Mutating a minibinder against a Flavobacterium thioredoxin domain-containing protein

A phenylalanine stands out from the first helix of our target, with side chains from both binder helices gathered around its ring. The target is a thioredoxin domain-containing protein from Flavobacterium, and the binder is 71 residues long. Every structure here is predicted, and every statement about binding is inferred from those predictions, with nothing measured.

Here is the target: MKNLKLVVALFLVSFGAFAQTESKVYAVVTKADWCPTCKEHGTRVITEVLPLYKEPVVSILVYDVTDSETKKASSVALESLGIDKEITKRNVTGEIAFINAKTKKIISRISVAKSNEQIKKAFDQAIIKSKLN

Here is the starting binder: SEKEELIRFFIKAISNFFYEQGKQFIKNVKEFKEYGFSKELIEEYIRLFNKKMRKMFLASLFVLYLMIHAD

Co-folded model of the target and the binder:
């Protein structure tokens, strides 16, 4: 009986951990003025893709690493959301990182050099995955 | 009995879980429609949700079987 209670308790805890939740996606765009990928593709992504994704399902955040001042200023929002460490451990300019707002973990990443269709698909899949975890 | 009480507790817990998952599912489908997801993307979400719920339901039945046959 004691072991059976433990099995049931562990199962229910694990079961709850896989519960679908209401969550959103943080889409963190890492950019810099000196980044060739950002220069070549940034305006296109900003004007043609990002406006399709808005609150409350997606929060778009910019992590500007052009210099120490822009980096410090843009990291304030990441710190307040508890995602700064996850973003900064892999710091690739010209990339969008999708983070599950509840778990604070990376869902996926995509380069702004990809086509609009590929980037839109990455957003849509990240949104779906954020609800299923 | 203590075993019977544990089984009743388990059944109540999994029933509530699936009820709450159903409520959240409806909210998420509504949110996706309002957000402008295509029919195809919403159907993909529905398929993935149903697949996950089926796996969790079968796992819960297996645990219930073990509880019924425990000494």
């Amino acid at each position: 009986m004691k072991n059976l209670k433990l099995v049931v308790a562990l199962f229910l805890v694990s079961f709850g951990a896989f519960a679908q939740t209401e969550s959103k996606v943080y889409a963190v765009v890492t950019k810099a003025d000196w980044c060739p990928t950002c220069k070549e593709h940034g305006t296109r992504v900003i004007t043609e893709v990002l406006p399709l994704y808005k609150e409350p399902v997606v929060s778009i955040l910019v992590y500007d690493v052009t210099d120490s001042e822009t980096k410090k200023a843009s990291s304030v929002a990441l710190e307040s959301l508890g995602i700064d460490k996850e973003i900064t451990k892999r710091n690739v300019t010209g990339e969008i990182a999708f983070i599950n707002a509840k778990t604070k973990k990376i869902i996926s990443r995509i380069s702004v050099a990809k086509s609009n269709e590929q980037i839109k698909k990455a957003f849509d899949q990240a949104i779906i995955k954020s609800k299923l975890n | 009995s203590e075993k019977e009480e544990l089984i009743r507790f388990f059944i109540k817990a999994i029933s509530n879980f699936f009820y709450e998952q159903g409520k959240q599912f409806i909210k998420n489908v509504k949110e996706f429609k309002e957000y402008g997801f295509s029919k195809e993307l919403i159907e993909e979400y529905i398929r993935l949700f149903n697949k996950k719920m089926r796996k969790m339901f079968l796992a819960s039945l297996f645990v219930l079987y073990l509880m019924i046959h425990a000494d």

That ring is the target's Phe11, part of a greasy stripe with Leu4, Val8, Leu12, Phe15 and Phe18. The site continues across a loop around Val57 and a C-terminal helix bearing Ile127, Ile128 and Lys131. Mutations are always in the binder, and each mutant is built on and compared with the running best, initially the starting design.

We begin with p.Glu31Asp + p.Phe32Ser. Glu31 touches target Val57 and forms a salt bridge with Lys131, while Phe32 rests against target Ile127 and Lys131. Computed binding goes down. Asp31 holds no lasting contact and Ser32 only grazes the lysine, so these side chains may be too short to cover this patch.

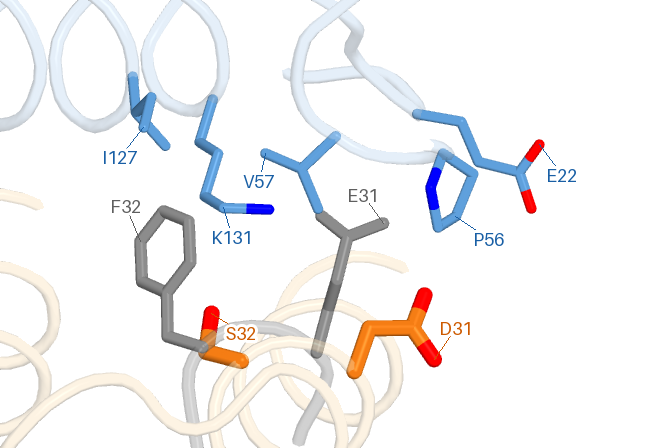
The site of p.Glu31Asp + p.Phe32Ser, with old side chains gray, new ones orange, and target residues including Val57, Ile127 and Lys131 blue. Each close-up shows one of several predicted models, with close polar atoms joined by dashes; some don't hold up in repeat predictions, and the text doesn't count them.

In p.Phe9His + p.Ser60Gly, the original residues touch target Leu12 and Phe11, respectively. Computed binding is essentially unchanged. His9 lets go and Gly60 hardly reaches, but binder Ile14 now meets target Leu12 and Phe15, perhaps compensating.

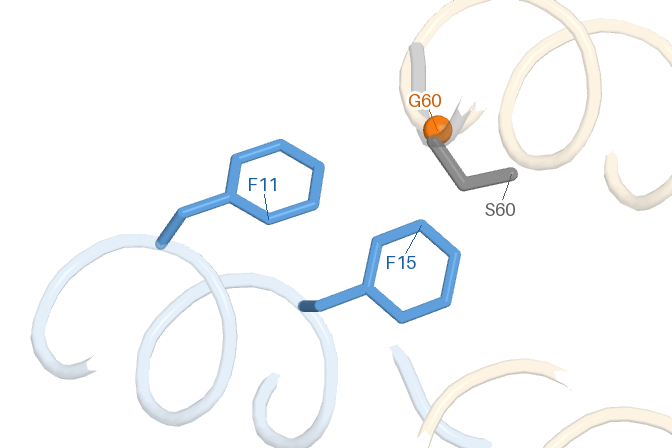
The mutation p.Ser60Gly beside target Phe11 and Phe15.

Next comes p.Tyr35Phe + p.Leu48Met. Tyr35 lies against target Tyr53, Lys54 and Val57, hydrogen bonding to the Lys54 backbone, and Leu48 touches target Leu132. The calculation has no real preference. Phe35 loses the hydrogen bond while Met48 adds target Ile128, so extra nonpolar contact may offset the missing hydroxyl.

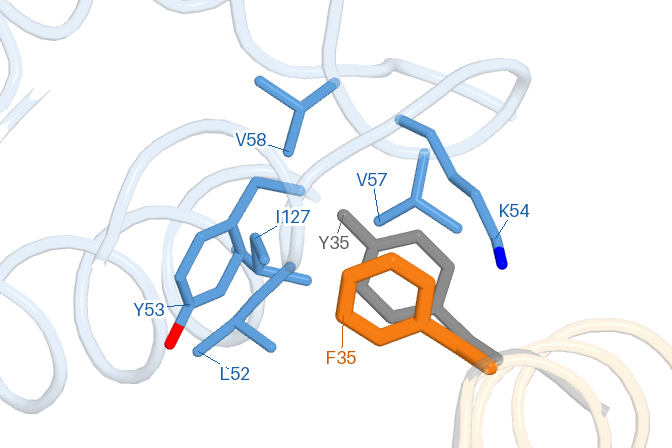
The mutation p.Tyr35Phe near target Tyr53, Lys54 and Val57.

Now take p.Gln21Leu + p.Ser60Tyr. Gln21 touches target Ala19 and bonds to the Gln20 backbone, and Ser60 sits against target Phe11. Computed binding stays about level. Leu21 retains only the alanine contact, and Tyr60 merely brushes target Phe11 and Phe15, apparently finding little use for its bulk.

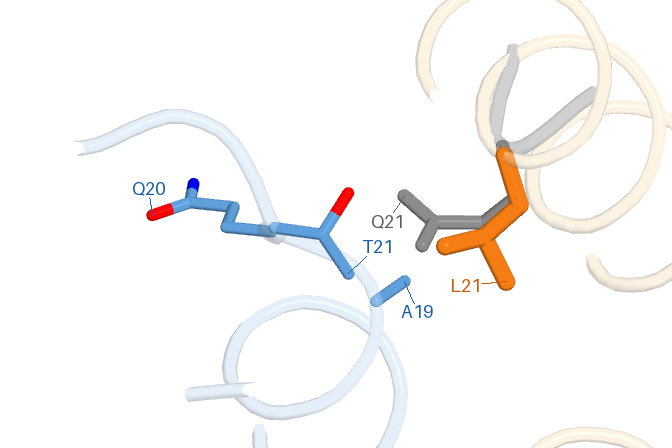
The mutation p.Gln21Leu with target Ala19, Gln20 and Thr21.

With p.Lys52Trp + p.Ser60Met, we replace the same serine and a lysine that hydrogen bonds to the backbones of target Phe18 and Leu132. This mutant is disfavored by the calculation. The binder cannot be placed reliably, leaving no new contacts to read. Tryptophan may be unable to bridge those two target segments, but that is conjecture.

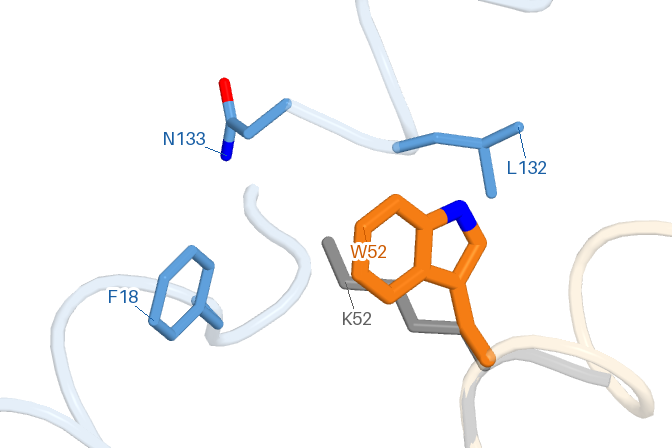
The mutation p.Lys52Trp with target Phe18, Leu132 and Asn133.

Consider p.Glu2Gln + p.Phe17Leu. Glu2 touches target Met1 and pairs with Lys5, while Phe17 covers target Phe15 and Ala19. Computed binding drops. Gln2 has no stable partner, and Leu17 reaches only Phe15. The lost charge pair, the smaller nonpolar surface or both could be responsible.

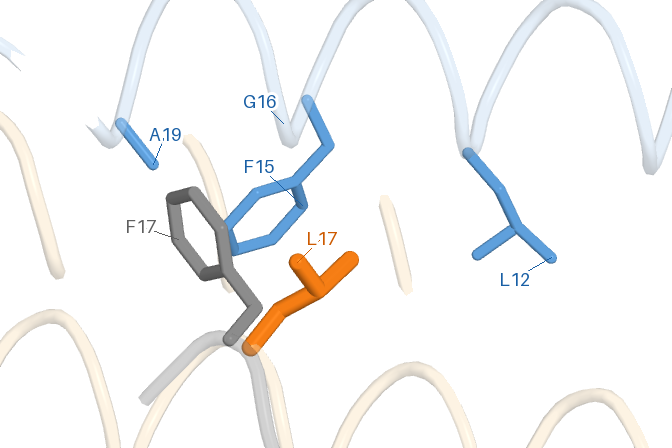
The mutation p.Phe17Leu near target Leu12, Phe15 and Ala19.

Still working from the starting design, we come to p.Phe32Leu + p.Ile46Thr. Phe32 leans on target Ile127 and Lys131, whereas Ile46 has no persistent target contact. Computed binding goes up, and this becomes the running best. Leu32 only skims those two residues and Thr46 stays out of the interface, so the contacts do not explain the gain.

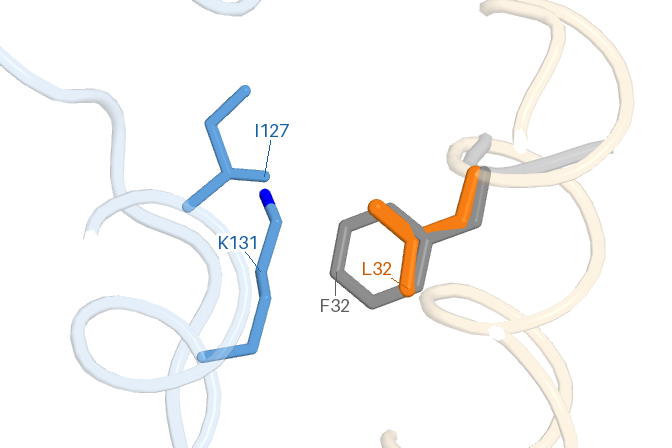
The mutation p.Phe32Leu beside target Ile127 and Lys131.

On that background comes p.Phe37Tyr + p.Leu48Gln. Phe37, in the loop between the binder's helices, touches target Asp124, Ile127 and Ile128, and Leu48 touches target Leu132. The calculation strongly favors this mutant, and both mutations are carried forward. Tyr37 lies against target Tyr53, Val57 and Ile127 and bonds to the Lys54 backbone, taking over the role of binder Tyr35. Gln48 bonds to target Gln125 and touches Ile128, while binder Leu32 settles against target Val57 and Lys131. Tyrosine plausibly suits this junction because its ring covers nonpolar surface while its hydroxyl can reach the backbone, though this pair alone cannot assign the credit.

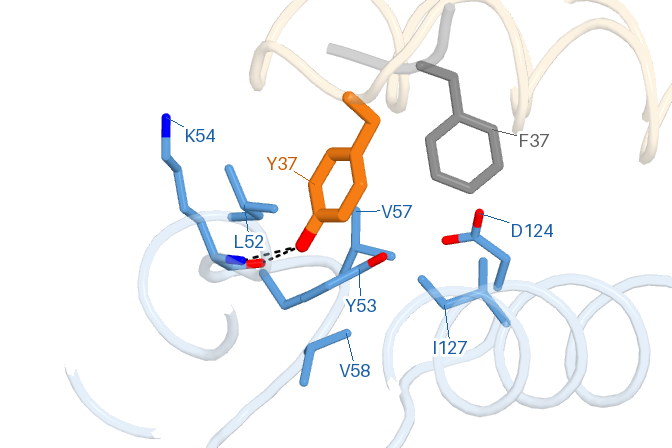
The mutation p.Phe37Tyr among target Tyr53, Lys54, Val57 and Ile127.

What about p.Leu6Asp + p.Leu41His? Leu6 nestles among target Leu4, Lys5 and Val8, and Leu41 among target Asp124, Ile127 and Ile128. Computed binding falls sharply. Asp6 gains a salt bridge to Lys5 but gives up the packing, and His41 makes only glancing contact. Polar groups seem poor substitutes for leucine at one or both patches.

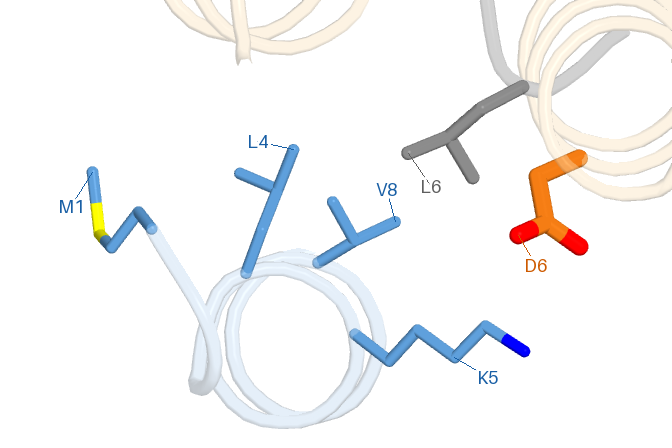
The mutation p.Leu6Asp near target Leu4, Lys5 and Val8.

In p.Ile14Glu + p.Tyr37Leu, we change an isoleucine that grazes target Leu12 and Phe15, along with the tyrosine bonded to target Lys54. The mutant is heavily disfavored by the calculation. Leu37 touches only target Ile128, and Glu14 scarcely meets Phe15. Binder Tyr35 recovers the backbone bond, evidently without rescuing the design. Losing the ring at position 37 and putting a charge beside the greasy stripe are both plausible costs.

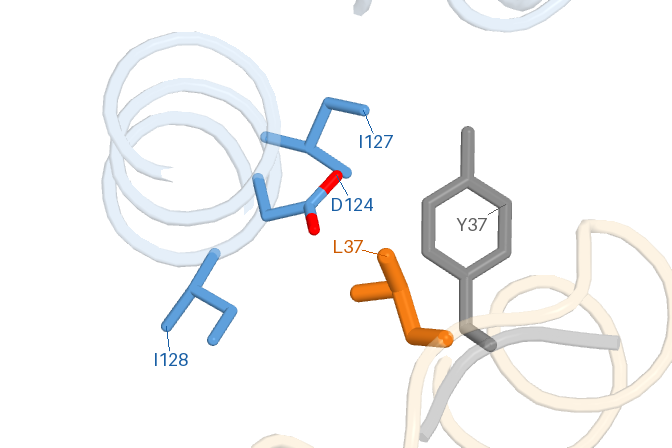
The mutation p.Tyr37Leu near target Asp124, Ile127 and Ile128, with the old binder superimposed on the new pose.

We turn to p.Glu31Gln + p.Ala70Val. Glu31 contacts target Val57 and pairs with Lys131, and Ala70, in the binder's tail, touches target Leu4. Computed binding holds steady. Gln31 keeps Val57 without the salt bridge, and Val70 has no regular partner, suggesting that neither lost contact is essential.

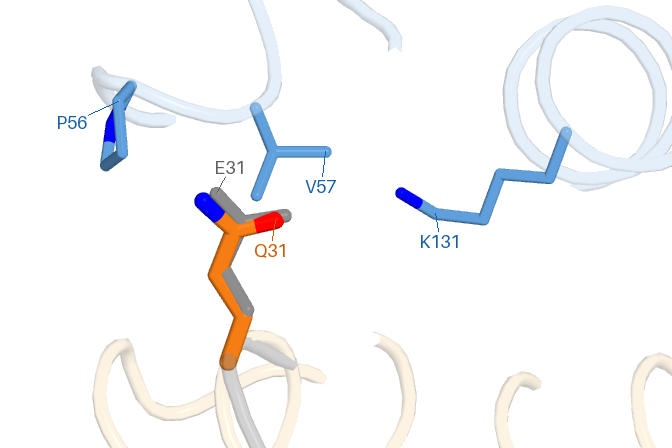
The mutation p.Glu31Gln with target Pro56, Val57 and Lys131.

Near the binder's N-terminus, p.Lys3Tyr + p.Leu6Val replaces a lysine touching target Met1 and the leucine on target Leu4, Lys5 and Val8. The calculation sees little difference. Tyr3 adds contact with Leu4, and Val6 keeps the leucine's partners, so a smaller nonpolar side chain seems sufficient there.

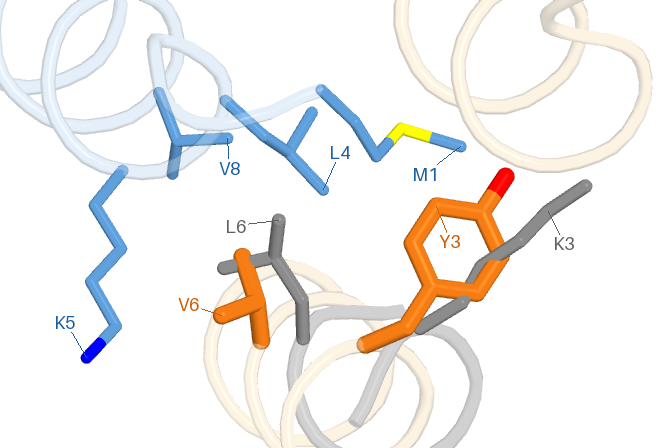
The mutations p.Lys3Tyr + p.Leu6Val beside target Met1, Leu4, Lys5 and Val8.

Next is p.Tyr35Gln + p.Ala59Gln. In the running best, Tyr35 rests on target Pro56 and Ala59 on target Phe11. Here computed binding goes down. Each glutamine keeps its predecessor's partner, so the contacts offer no explanation, although polar amides may be a poorer match for these nonpolar rings.

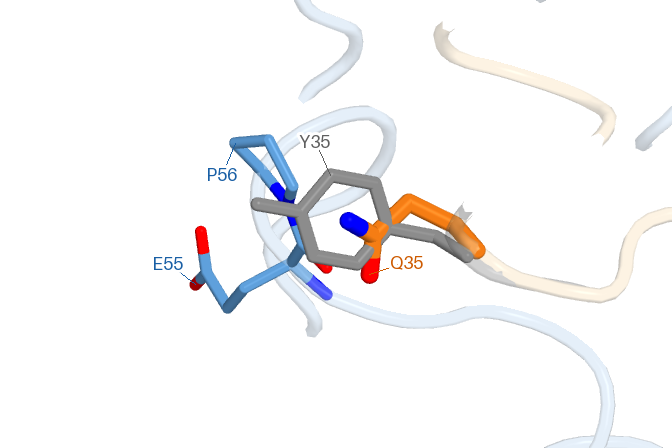
The mutation p.Tyr35Gln next to target Glu55 and Pro56.

Along the binder's second helix, p.Met56Gln + p.Ala59Ile changes a methionine spanning target Phe15 and Phe18 and the alanine on target Phe11. The computed result is roughly a tie. Gln56 retains only Phe15, while Ile59 stays on Phe11, where its larger surface may make up the difference.

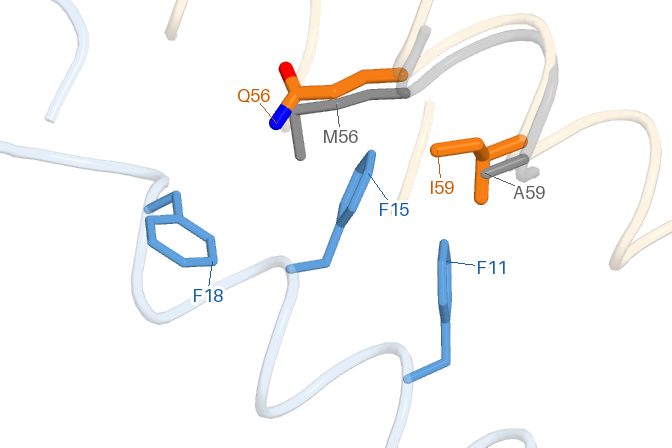
The mutations p.Met56Gln + p.Ala59Ile along target Phe11, Phe15 and Phe18.

Now consider p.Leu6Asn + p.Tyr45His. Leu6 sits on the target's first helix, while Tyr45 bonds to target Gln20 and covers Ile128, Lys131 and Leu132. The calculation disfavors the pair. Asn6 loses its hold, and His45 keeps the hydrogen bond but rests only against Ile128. New hydrogen bonds appear elsewhere, so lost packing at either position is a likely cause.

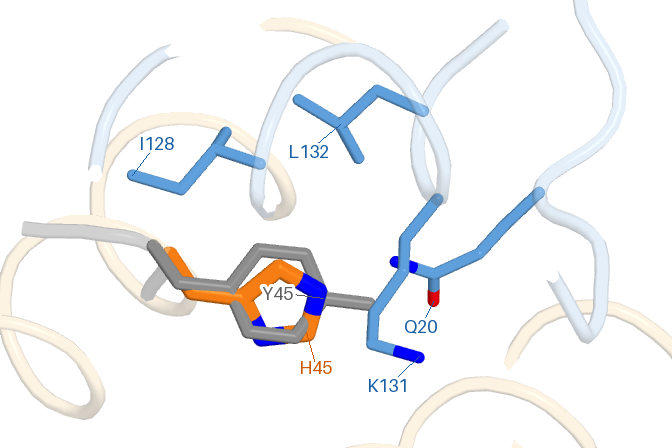
The mutation p.Tyr45His among target Gln20, Ile128, Lys131 and Leu132.

In p.Gln24Asn + p.Gln48Met, the first glutamine touches target Gln20 and Thr21, and the second bonds to target Gln125 and touches Ile128. Computed binding hardly moves. Asn24 just brushes Gln20, and Met48 trades the hydrogen bond for contact with target Leu132. Glutamine thus appears dispensable at position 48, which points toward binder Tyr37 as the main source of their earlier joint gain.

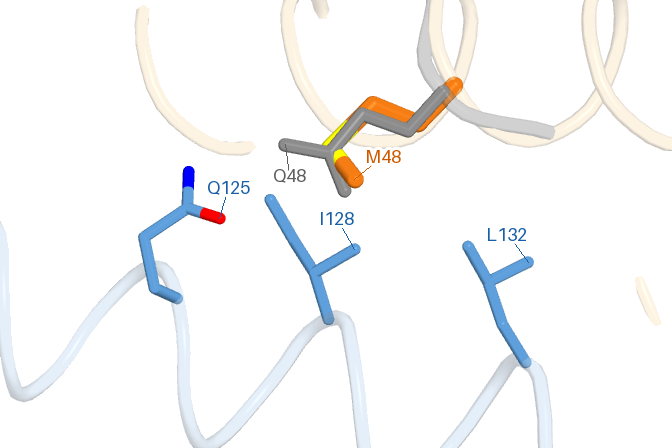
The mutation p.Gln48Met near target Gln125, Ile128 and Leu132.

Then we have p.Leu6Ile + p.Val63Ile, where Leu6 meets target Leu4, Lys5 and Val8, and Val63 meets target Phe11. The calculation is indifferent. Both isoleucines keep the same partners, as we might expect when one branched hydrocarbon replaces another.

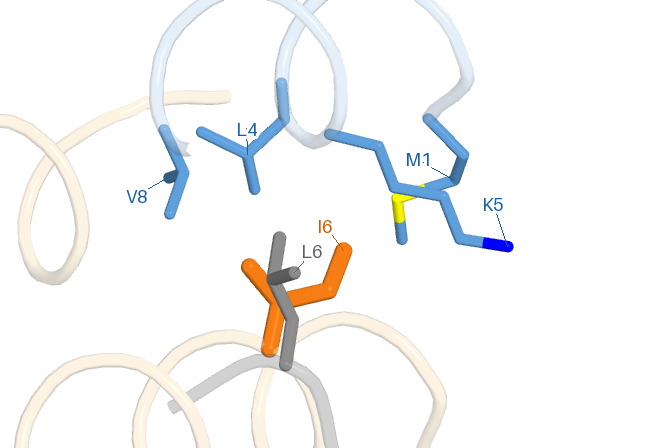
The mutation p.Leu6Ile with target Leu4, Lys5 and Val8.

Take p.Gln21Arg + p.Asn28Asp + p.Glu44Asp. Gln21 touches target Ala19 and bonds to Gln20, Asn28 touches target Lys131, and Glu44 touches target Ile128. Computed binding rises, and all three mutations are kept. Arg21 bonds to the Lys131 backbone, and Asp28 forms a salt bridge with that lysine's side chain. Asp44 keeps Ile128, pairs with target Lys121 and bonds to Gln125. Contacts with target Gln20 fall away, so the gain may reflect a shift toward polar pairing with the C-terminal helix, though no single mutation can claim it.

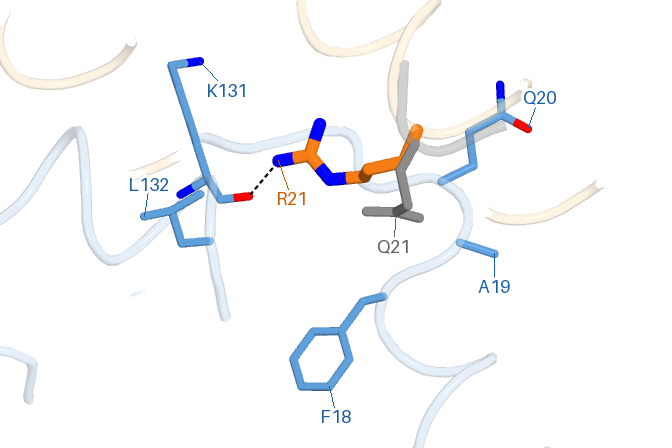
The mutation p.Gln21Arg near target Ala19, Gln20 and Lys131.

That mutant is the overall best. Its predicted interface is confident, and the calculation favors it over the start by a wide margin. It carries p.Gln21Arg + p.Asn28Asp + p.Phe32Leu + p.Phe37Tyr + p.Glu44Asp + p.Ile46Thr + p.Leu48Gln.

Here is its sequence: SEKEELIRFFIKAISNFFYERGKQFIKDVKELKEYGYSKELIEDYTRQFNKKMRKMFLASLFVLYLMIHAD

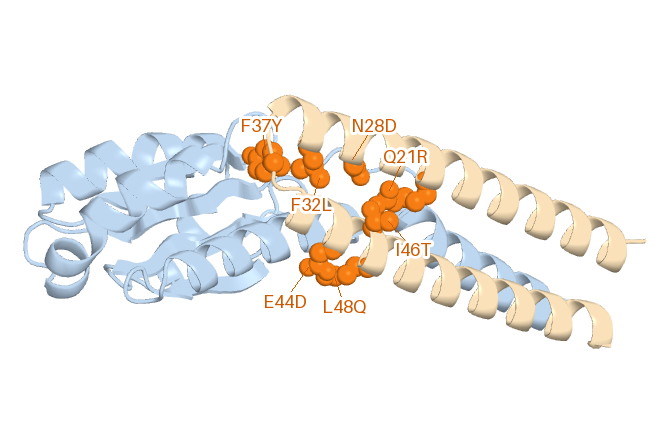
The whole final complex, with the target pale blue, the binder pale orange, and side chains that differ from the start as orange spheres.

So what does this target want, bearing in mind that the mutations always came in groups? Along its first helix, the predictions favor nonpolar cover: leucine, valine or isoleucine at binder position 6, alongside the retained Phe10 and Phe17. Where the target's loop meets its C-terminal helix, they favor tyrosine at binder position 37, offering both a ring and a hydrogen bond, with Leu32 nearby. On that helix, they favor packing from binder Leu41 and Tyr45, bordered by aspartates at 28 and 44 facing the target's lysines, and by Arg21 and Lys52 reaching its backbone. Binder position 48 accepts either glutamine or methionine.

The predictions argue against designs that put short polar residues at position 6, a charge at 14 or tryptophan at 52, that swap in histidine at 41 or 45, or that shorten 31 and 32 together. They favor keeping the greasy patches covered and adding polar partners around them.